Q: What can a binder do with a phenylalanine that sits among acids? The target is the endoribonuclease YbeY from Rhodospirillales, and the starting binder is a 94-residue minibinder.

Target sequence: MNPSVTVDDAVPDVDVLIETERWRDVVPDVETICRAAVIATITHVETARPPQDMHVCILLADDACLRDLNHRFRGVDRPTNVLSFPAVEPDLLAAIGADGPPPDLGDIAIAFETMAAEAKCDGKSLADHLSHLVVHATLHLLGHDHGMEAEAAAMEALETRILAQMGVADPYAEPGNSLQ

Starting binder sequence: PSDLDLDLDKVDFEEIFKDIKKRHPDIDLELEREGDSIFIFAIIDGKRILILEIKGGKFVQMEVSDEYKGELKLIAIRIMVRVFMMIVVEGRRR

Backbone model:
Amino acid sequence: MNPSVTVDDAVPDVDVLIETERWRDVVPDVETICRAAVIATITHVETARPPQDMHVCILLADDACLRDLNHRFRGVDRPTNVLSFPAVEPDLLAAIGADGPPPDLGDIAIAFETMAAEAKCDGKSLADHLSHLVVHATLHLLGHDHGMEAEAAAMEALETRILAQMGVADPYAEPGNSLQ
Amino acid sequence: PSDLDLDLDKVDFEEIFKDIKKRHPDIDLELEREGDSIFIFAIIDGKRILILEIKGGKFVQMEVSDEYKGELKLIAIRIMVRVFMMIVVEGRRR
Repeated sequence: MNPSVTVDDAVPDVDVLIETERWRDVVPDVETICRAAVIATITHVETARPPQDMHVCILLADDACLRDLNHRFRGVDRPTNVLSFPAVEPDLLAAIGADGPPPDLGDIAIAFETMAAEAKCDGKSLADHLSHLVVHATLHLLGHDHGMEAEAAAMEALETRILAQMGVADPYAEPGNSLQ
Repeated sequence: PSDLDLDLDKVDFEEIFKDIKKRHPDIDLELEREGDSIFIFAIIDGKRILILEIKGGKFVQMEVSDEYKGELKLIAIRIMVRVFMMIVVEGRRR
């Protein structure tokens, strides 16, 4: 008779690669913030596999790197704050069974300068804005999209719920103003 | 353009292939170098299928048959992104 075994780390495997030390200098505990945001997103969205089977890699880089990635992979030669590169077909994600190999959800890249400027412009802490970008990007890896208006509203509502569980204020509410 | 030069000497292809093999145990990956090109093949069901060429620092993703199209397409994208990340991160580490 096997005893009941509780998995001590029922969380996804998150690799955080830091291209420039300015991330650590400016955003204390940046790796912890990124991991927490990925974990909160994956645990909120039910899948057929336990979270500890999931893999995500995050590159914390700069505007130059993300502009290059955006150009190479999207055909758009302009800066962007975050990019997601899914490694699992969206249609197959819901069908991933416990018997298959553990899925790698894919990769995320984030631009320091654009992230920091957006946080300042919107009156958000760097930690809160980074958390939002990672939640947003992780939802993309899980097959969520915002290409259409209805999809964008659903994704924003889901982001808000996940961030609320993390203690992060609604990123789509304006301070002191009506909701958008 | 402000595209970064891809210094392929910084890329540990064995590490990338090992990680992909962990997630795709039925697929082996092989690399061949010819001139200024790197060719990457997937070995699946006894077939050797070209999935990616890196030529002169540019990625050329190959059209594959419908039978394997989704899986091999994602493997090629995975390789391209991880090559880029290793180049960027290796440039920071000494």

A: The phenylalanine is the target's F73. Around it lie greasy residues such as L59, L69 and F85, and acids: D104 and D107 on one side, D13 and D15 close by, E19 and D62 further along. In the starting binder, M80 and V81 on helix 2 rest against F73, while R78 and R82 on the same helix form salt bridges with D104 and D107. The binder's L4 covers the target's C65 and D68, and its R92 reaches E19. All of these structures, and every ranking below, are computed; no assay has measured any of them.

Q: The first candidate carries P25L+G57A+M85Q. P25 and G57 are in loops, and M85 is on helix 2. How does it compare with the start?

A: It ranks far lower, so the starting design remains the template. Originally P25 touches the target's P101, G57 only grazes R72, and M85 lies over L59 and D107. With all three changed, the model no longer settles on a placement it trusts, so the new contacts can't be read. Q85 puts a polar side chain where a greasy one met L59, which may contribute, but the three substitutions can't be separated.

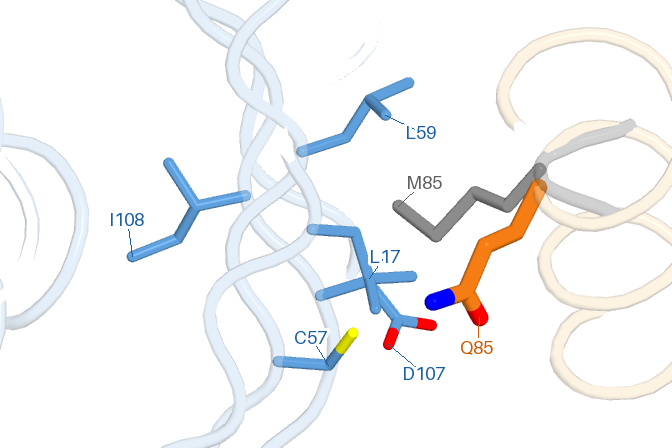
M85Q, with the old side chain in gray, the new one in orange and target residues including L59 and D107 in blue. Only one of the repeated predictions is pictured each time, with dashes for its possible hydrogen bonds; a bond that most other predictions lack is treated as absent in the text.

Q: Next is H24K+L72E, one substitution in a loop and one on helix 2. Neither original residue holds a steady contact with the target. Does the pair matter?

A: It is a far better predicted binder, and both substitutions are carried into the template. K24 forms a salt bridge with the target's D104, a natural match of opposite charges, while E72 still touches nothing steadily. The whole binder also shifts: L4 gains A64, R23 now pairs with D15, and the backbone of V60 hydrogen-bonds to R72, while D3 leaves D68 and H71. The gain belongs to the pair, not to K24 alone.

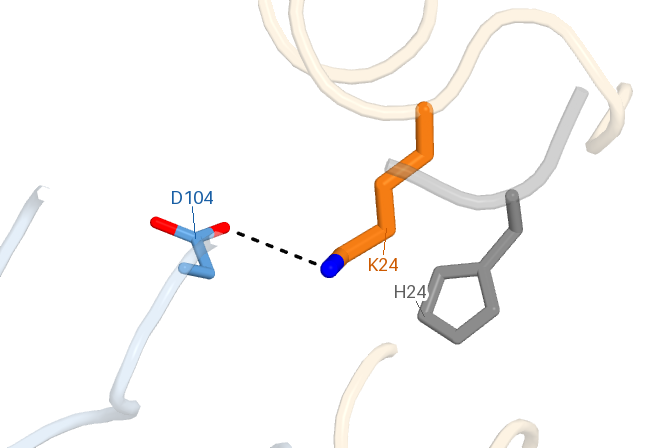
H24K beside the target's D104.

Q: From that new template, take R23K+V81R+R92K. R23 ends helix 1, V81 is on helix 2 and R92 is near the tail. Do these swaps hold up?

A: No, this is a poorer predicted binder, and the template stays. K23 keeps its salt bridges with D13 and D15 but loses a hydrogen bond to H55. R81 stays against F73 and F85 and adds a salt bridge with D107. K92 keeps its hold on E19 and D62. With positive charge retained throughout, the contacts don't clearly explain the drop.

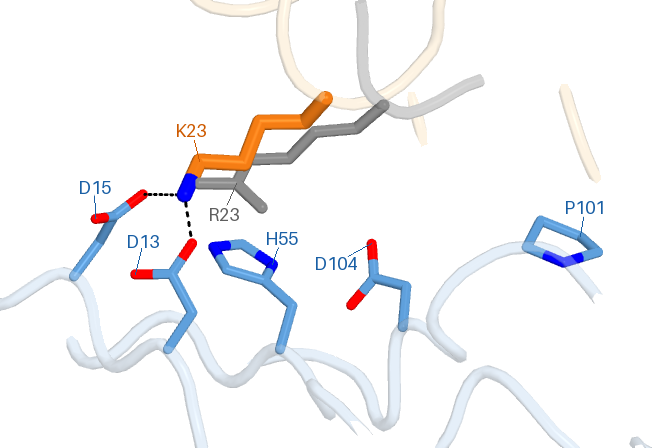
R23K near the target's D13, D15 and H55.

Q: What about P1M+M86F, at the first residue and on helix 2?

A: The candidate ranks level with the template, which is kept. P1 has no steady contact, and neither does M1. M86 only grazes the target's L17, whereas F86 rests on it properly. Against that, R94 loses its salt bridge with D62. One extra greasy contact apparently isn't enough to lift the prediction.

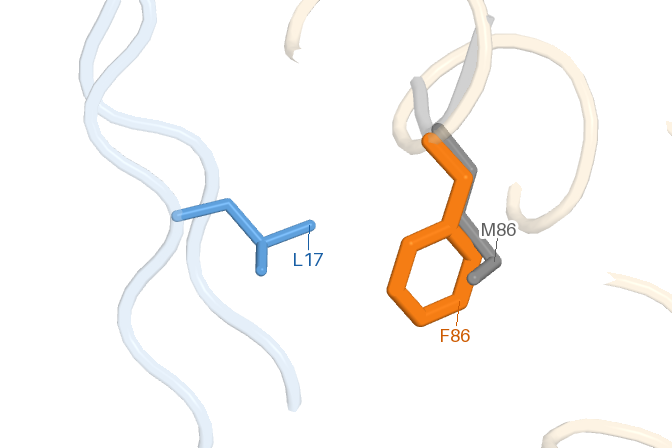
M86F next to the target's L17.

Q: And K24D+F59M+V60M? That reverses the charge facing D104 and alters two neighbouring loop residues.

A: It makes no real difference to the ranking, and the template stands. D24 now sits near D104 with like charge, which should be unfavourable, yet the prediction holds. M59 grazes R72 just as F59 does, and M60 keeps the hydrogen bond to R72 because the backbone makes it. So the K24 salt bridge doesn't look indispensable, though its loss could be masked by the other two changes.

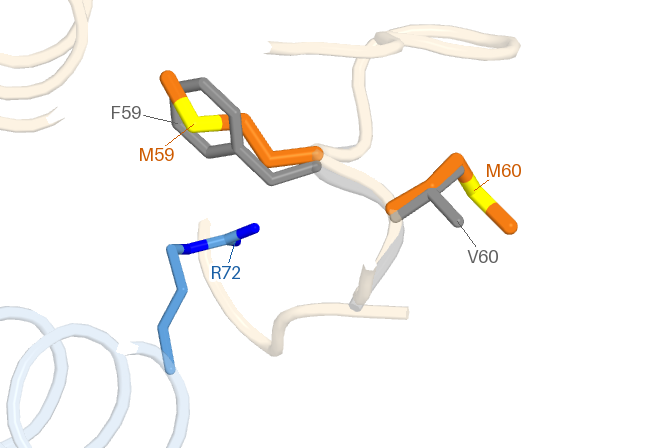
F59M and V60M near the target's R72.

Q: Now R23K+Q61F+F84A. Q61 is in a loop and touches H71; F84 is on helix 2, against D68 and L69.

A: This one ranks far lower, and the template is unchanged. K23 keeps every contact R23 has, so attention turns to the other two. F61 loses H71, and A84 loses both D68 and L69. Alanine is probably too small to replace the phenylalanine's greasy surface, but Q61F may share the blame.

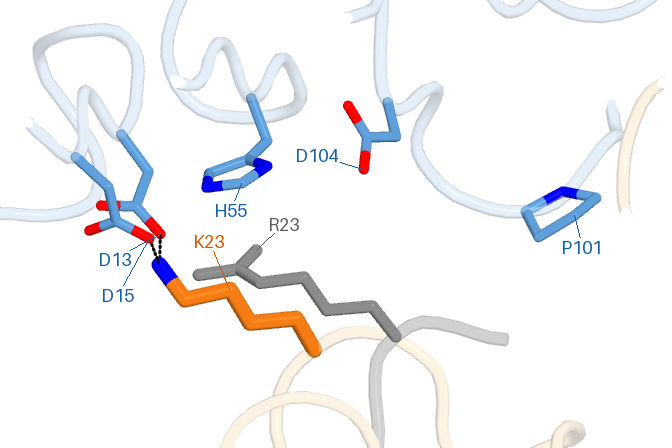
R23K near the target's D13, D15 and H55.

Q: The next candidate is P25R+V81R. Does a second look at R81 say anything new?

A: It ranks about even with the template, which stays in place. R25 finds no steady contact, as is true of P25 in this template. R81 again touches F73 and F85 and pairs with D107. An arginine's long chain can lie along greasy residues while its charge meets the acid, which may be why the position tolerates it.

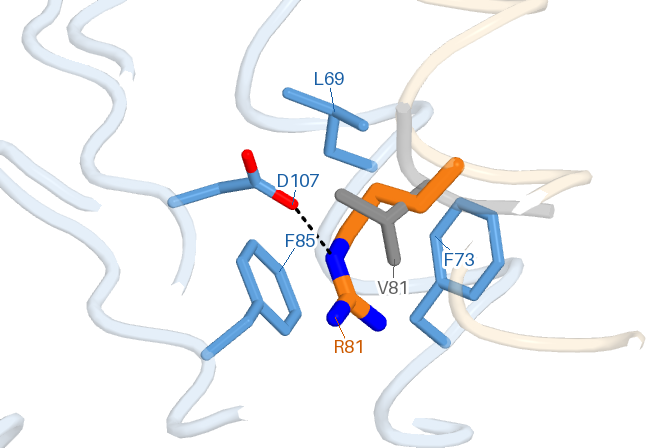
V81R among the target's F73, F85 and D107.

Q: How about F59W+V60Q+R92K?

A: It is a far poorer predicted binder, so nothing is carried forward. W59 still only grazes R72, and K92 keeps both its salt bridges. Q60, however, loses the backbone hydrogen bond to R72, and elsewhere L4 leaves A64, I77 leaves F73 and F84 leaves D68. The loop and helix 2 both seem to lose their fit, and no single substitution can be blamed.

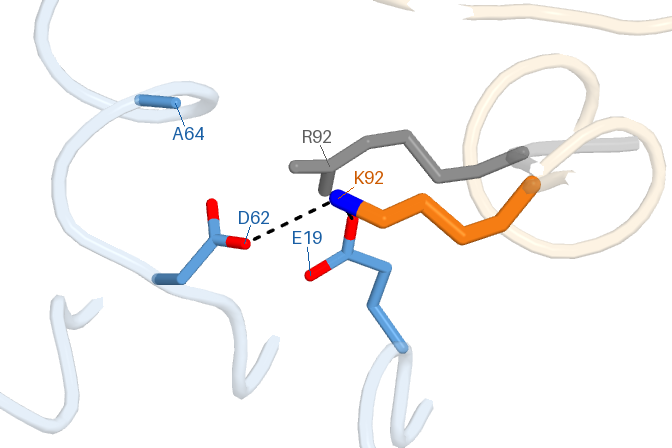
R92K near the target's E19 and D62.

Q: R23S+R94L removes two positive charges, one at the end of helix 1 and one at the tail. What happens?

A: Surprisingly little: it ranks on a par with the template, which is retained. S23 gives up the salt bridges with D13 and D15 and the contact with H55, keeping only a hydrogen bond to D104. L94 swaps its salt bridges with E19 and D62 for contact with T20. R94 also lies near the binder's own R22, so removing it relieves some repulsion, which may offset part of the loss.

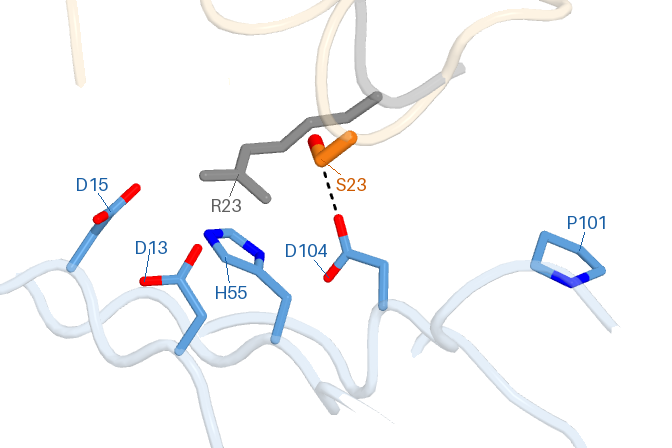
R23S near the target's D13, D15, H55 and D104.

Q: Then R23A+Q61R+R92Q?

A: That ranks far lower, and the template survives. A23 touches nothing, R61 loses H71, and Q92 trades its salt bridges for a hydrogen bond to the backbone of E19. The V60 backbone bond to R72 goes too. Uncharged side chains answer acids less strongly, a plausible part of the fall, but the three changes are entangled.

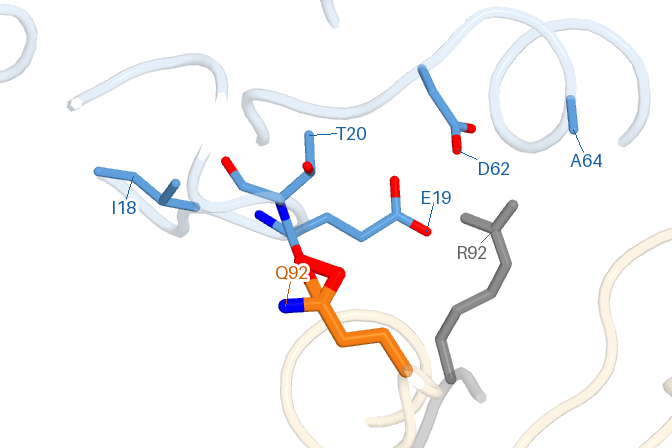
R92Q near the target's E19 and D62.

Q: Q61V+R92I+R94N changes the same loop and the tail.

A: This is a poorer predicted binder, and the template holds. I92 still rests on E19 but can't pair with its charge, and N94 merely grazes it. V61 loses H71, and F84 loses D68. Losing both tail charges beside E19 and D62 likely hurts, though Q61V comes along with it.

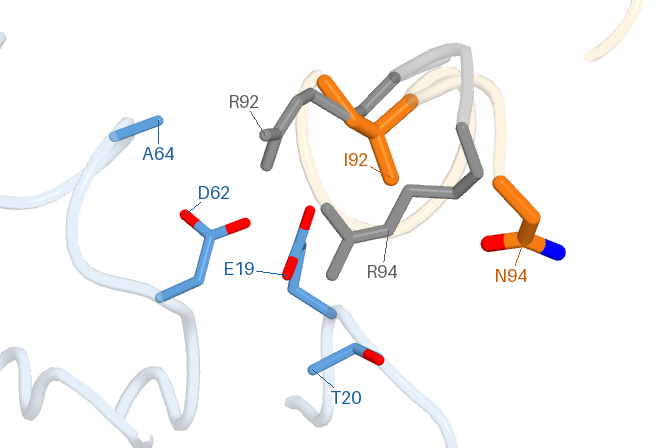
R92I and R94N near the target's E19 and D62.

Q: And R23Q+F84V+R92F?

A: It ranks far below the template, which is unchanged. Q23 keeps hydrogen bonds to D15 and H55 but no salt bridge. V84 only brushes L69 and F73, and F92 touches E19 without pairing with it. Lost charge and a smaller greasy side chain are both reasonable suspects.

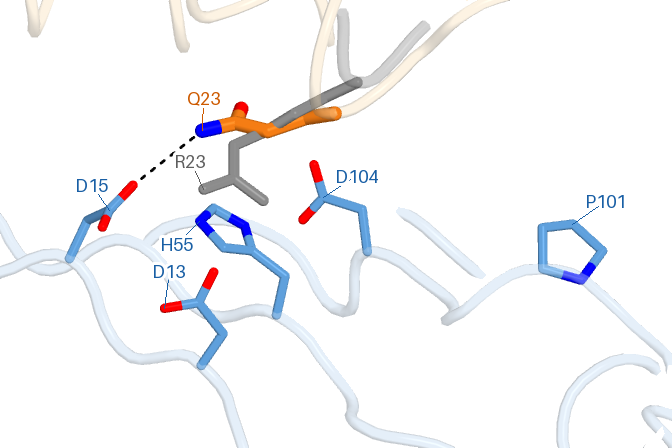
R23Q near the target's D13, D15 and H55.

Q: Next, P1M+L74N+I77T. L74 and I77 are on helix 2; L74 grazes E89 and I77 leans on F73.

A: This is a better predicted binder, and all three substitutions join the template. M1 and N74 have no steady contact, while T77 stays against F73. F84 also reaches R72, but that contact appears in candidates that merely draw level, so it doesn't account for the gain. The contacts leave the improvement largely unexplained.

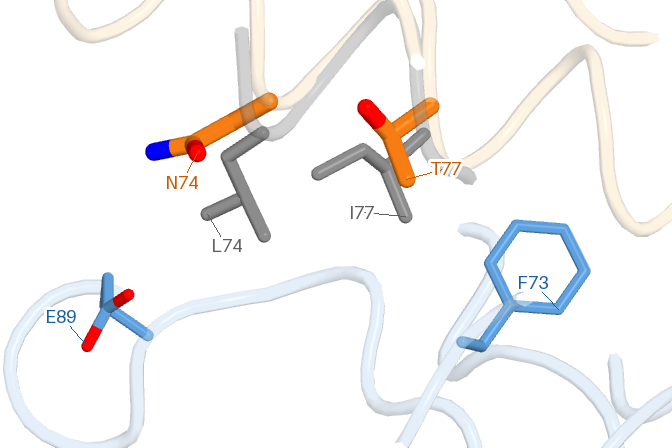
L74N and I77T near the target's E89 and F73.

Q: With that template, try Q61E+R82Y. Q61 now lies against R72, and R82 is on helix 2.

A: The candidate ranks lower, and the template stays. Y82 still touches C57 but loses its contact with D107 and its salt bridges with D104 and D107. Tyrosine has no positive charge to offer those acids, which probably costs something. E61 only grazes H71 and R72, so it may matter as well.

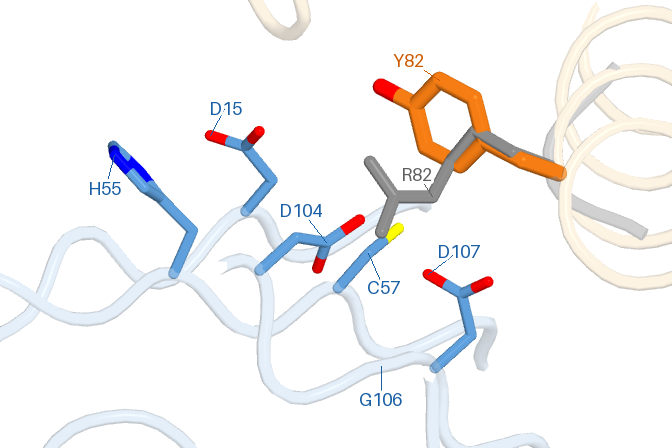
R82Y near the target's C57, D104 and D107.

Q: What does S2N+R92H do, at the start of the chain and at the tail?

A: It ranks far lower, leaving the template as it is. N2 loses S2's hydrogen bond to D68 and only grazes A64. H92 keeps a hydrogen bond to E19 and touches T20, but its salt bridges are gone, as is R94's with E19. Histidine is a weaker source of positive charge than arginine, a likely part of the cause.

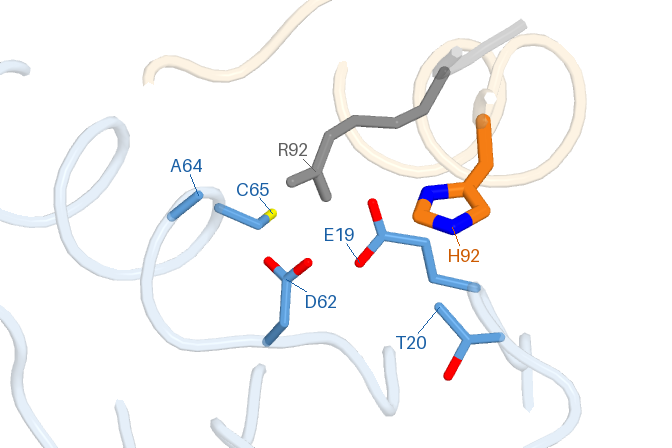
R92H near the target's E19, T20 and D62.

Q: Last, S2P+V89R+R92A, with V89 on helix 2 against L17 and E19?

A: This too is a poorer predicted binder, so nothing changes in the template. P2 loses the bond to D68, and A92 keeps contact with E19 but no charge pairing. R89 touches L17 and I18, while M1 picks up D63, R67 and P79. Those new contacts evidently don't compensate, perhaps because the arginine at 92 is missing.

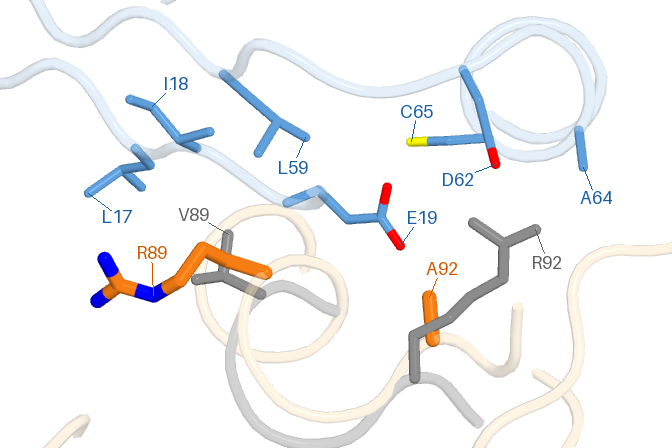
V89R and R92A near the target's L17, I18, E19 and D62.

Q: So which design comes out on top?

A: The template from P1M+L74N+I77T, which also carries H24K+L72E. It ranks far higher than the start.

Final binder sequence: MSDLDLDLDKVDFEEIFKDIKKRKPDIDLELEREGDSIFIFAIIDGKRILILEIKGGKFVQMEVSDEYKGEEKNIATRIMVRVFMMIVVEGRRR

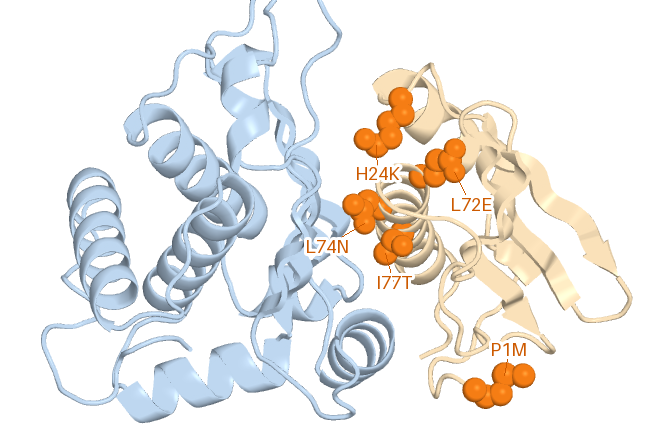
The whole final complex, target in pale blue and binder in pale orange, with side chains that differ from the start as orange spheres.

Q: What does this target want from a binder?

A: The predictions favor arginine at 92, facing E19 and D62. Every candidate that changes it ranks lower, even with lysine, though always alongside other substitutions. They also favor arginine at 82 for D104 and D107, on the evidence of one paired trial. F84 looks best left large and aromatic against D68, L69 and R72, since alanine and valine both appear in candidates that fall far. Q61 is worth keeping too, as all four replacements accompany a drop, and so is S2, with its hydrogen bond to D68.

Some positions are more forgiving. Position 81 accepts valine or arginine beside F73 and D107, and threonine at 77 suits F73 well enough. Charge at 23, 24 and 94 fits the nearby acids, yet some candidates without it hold level, so it appears helpful at most. What to avoid is trimming F84 or stripping the charge from 92. A polar residue at 85, against L59, is a suspect rather than a proven fault.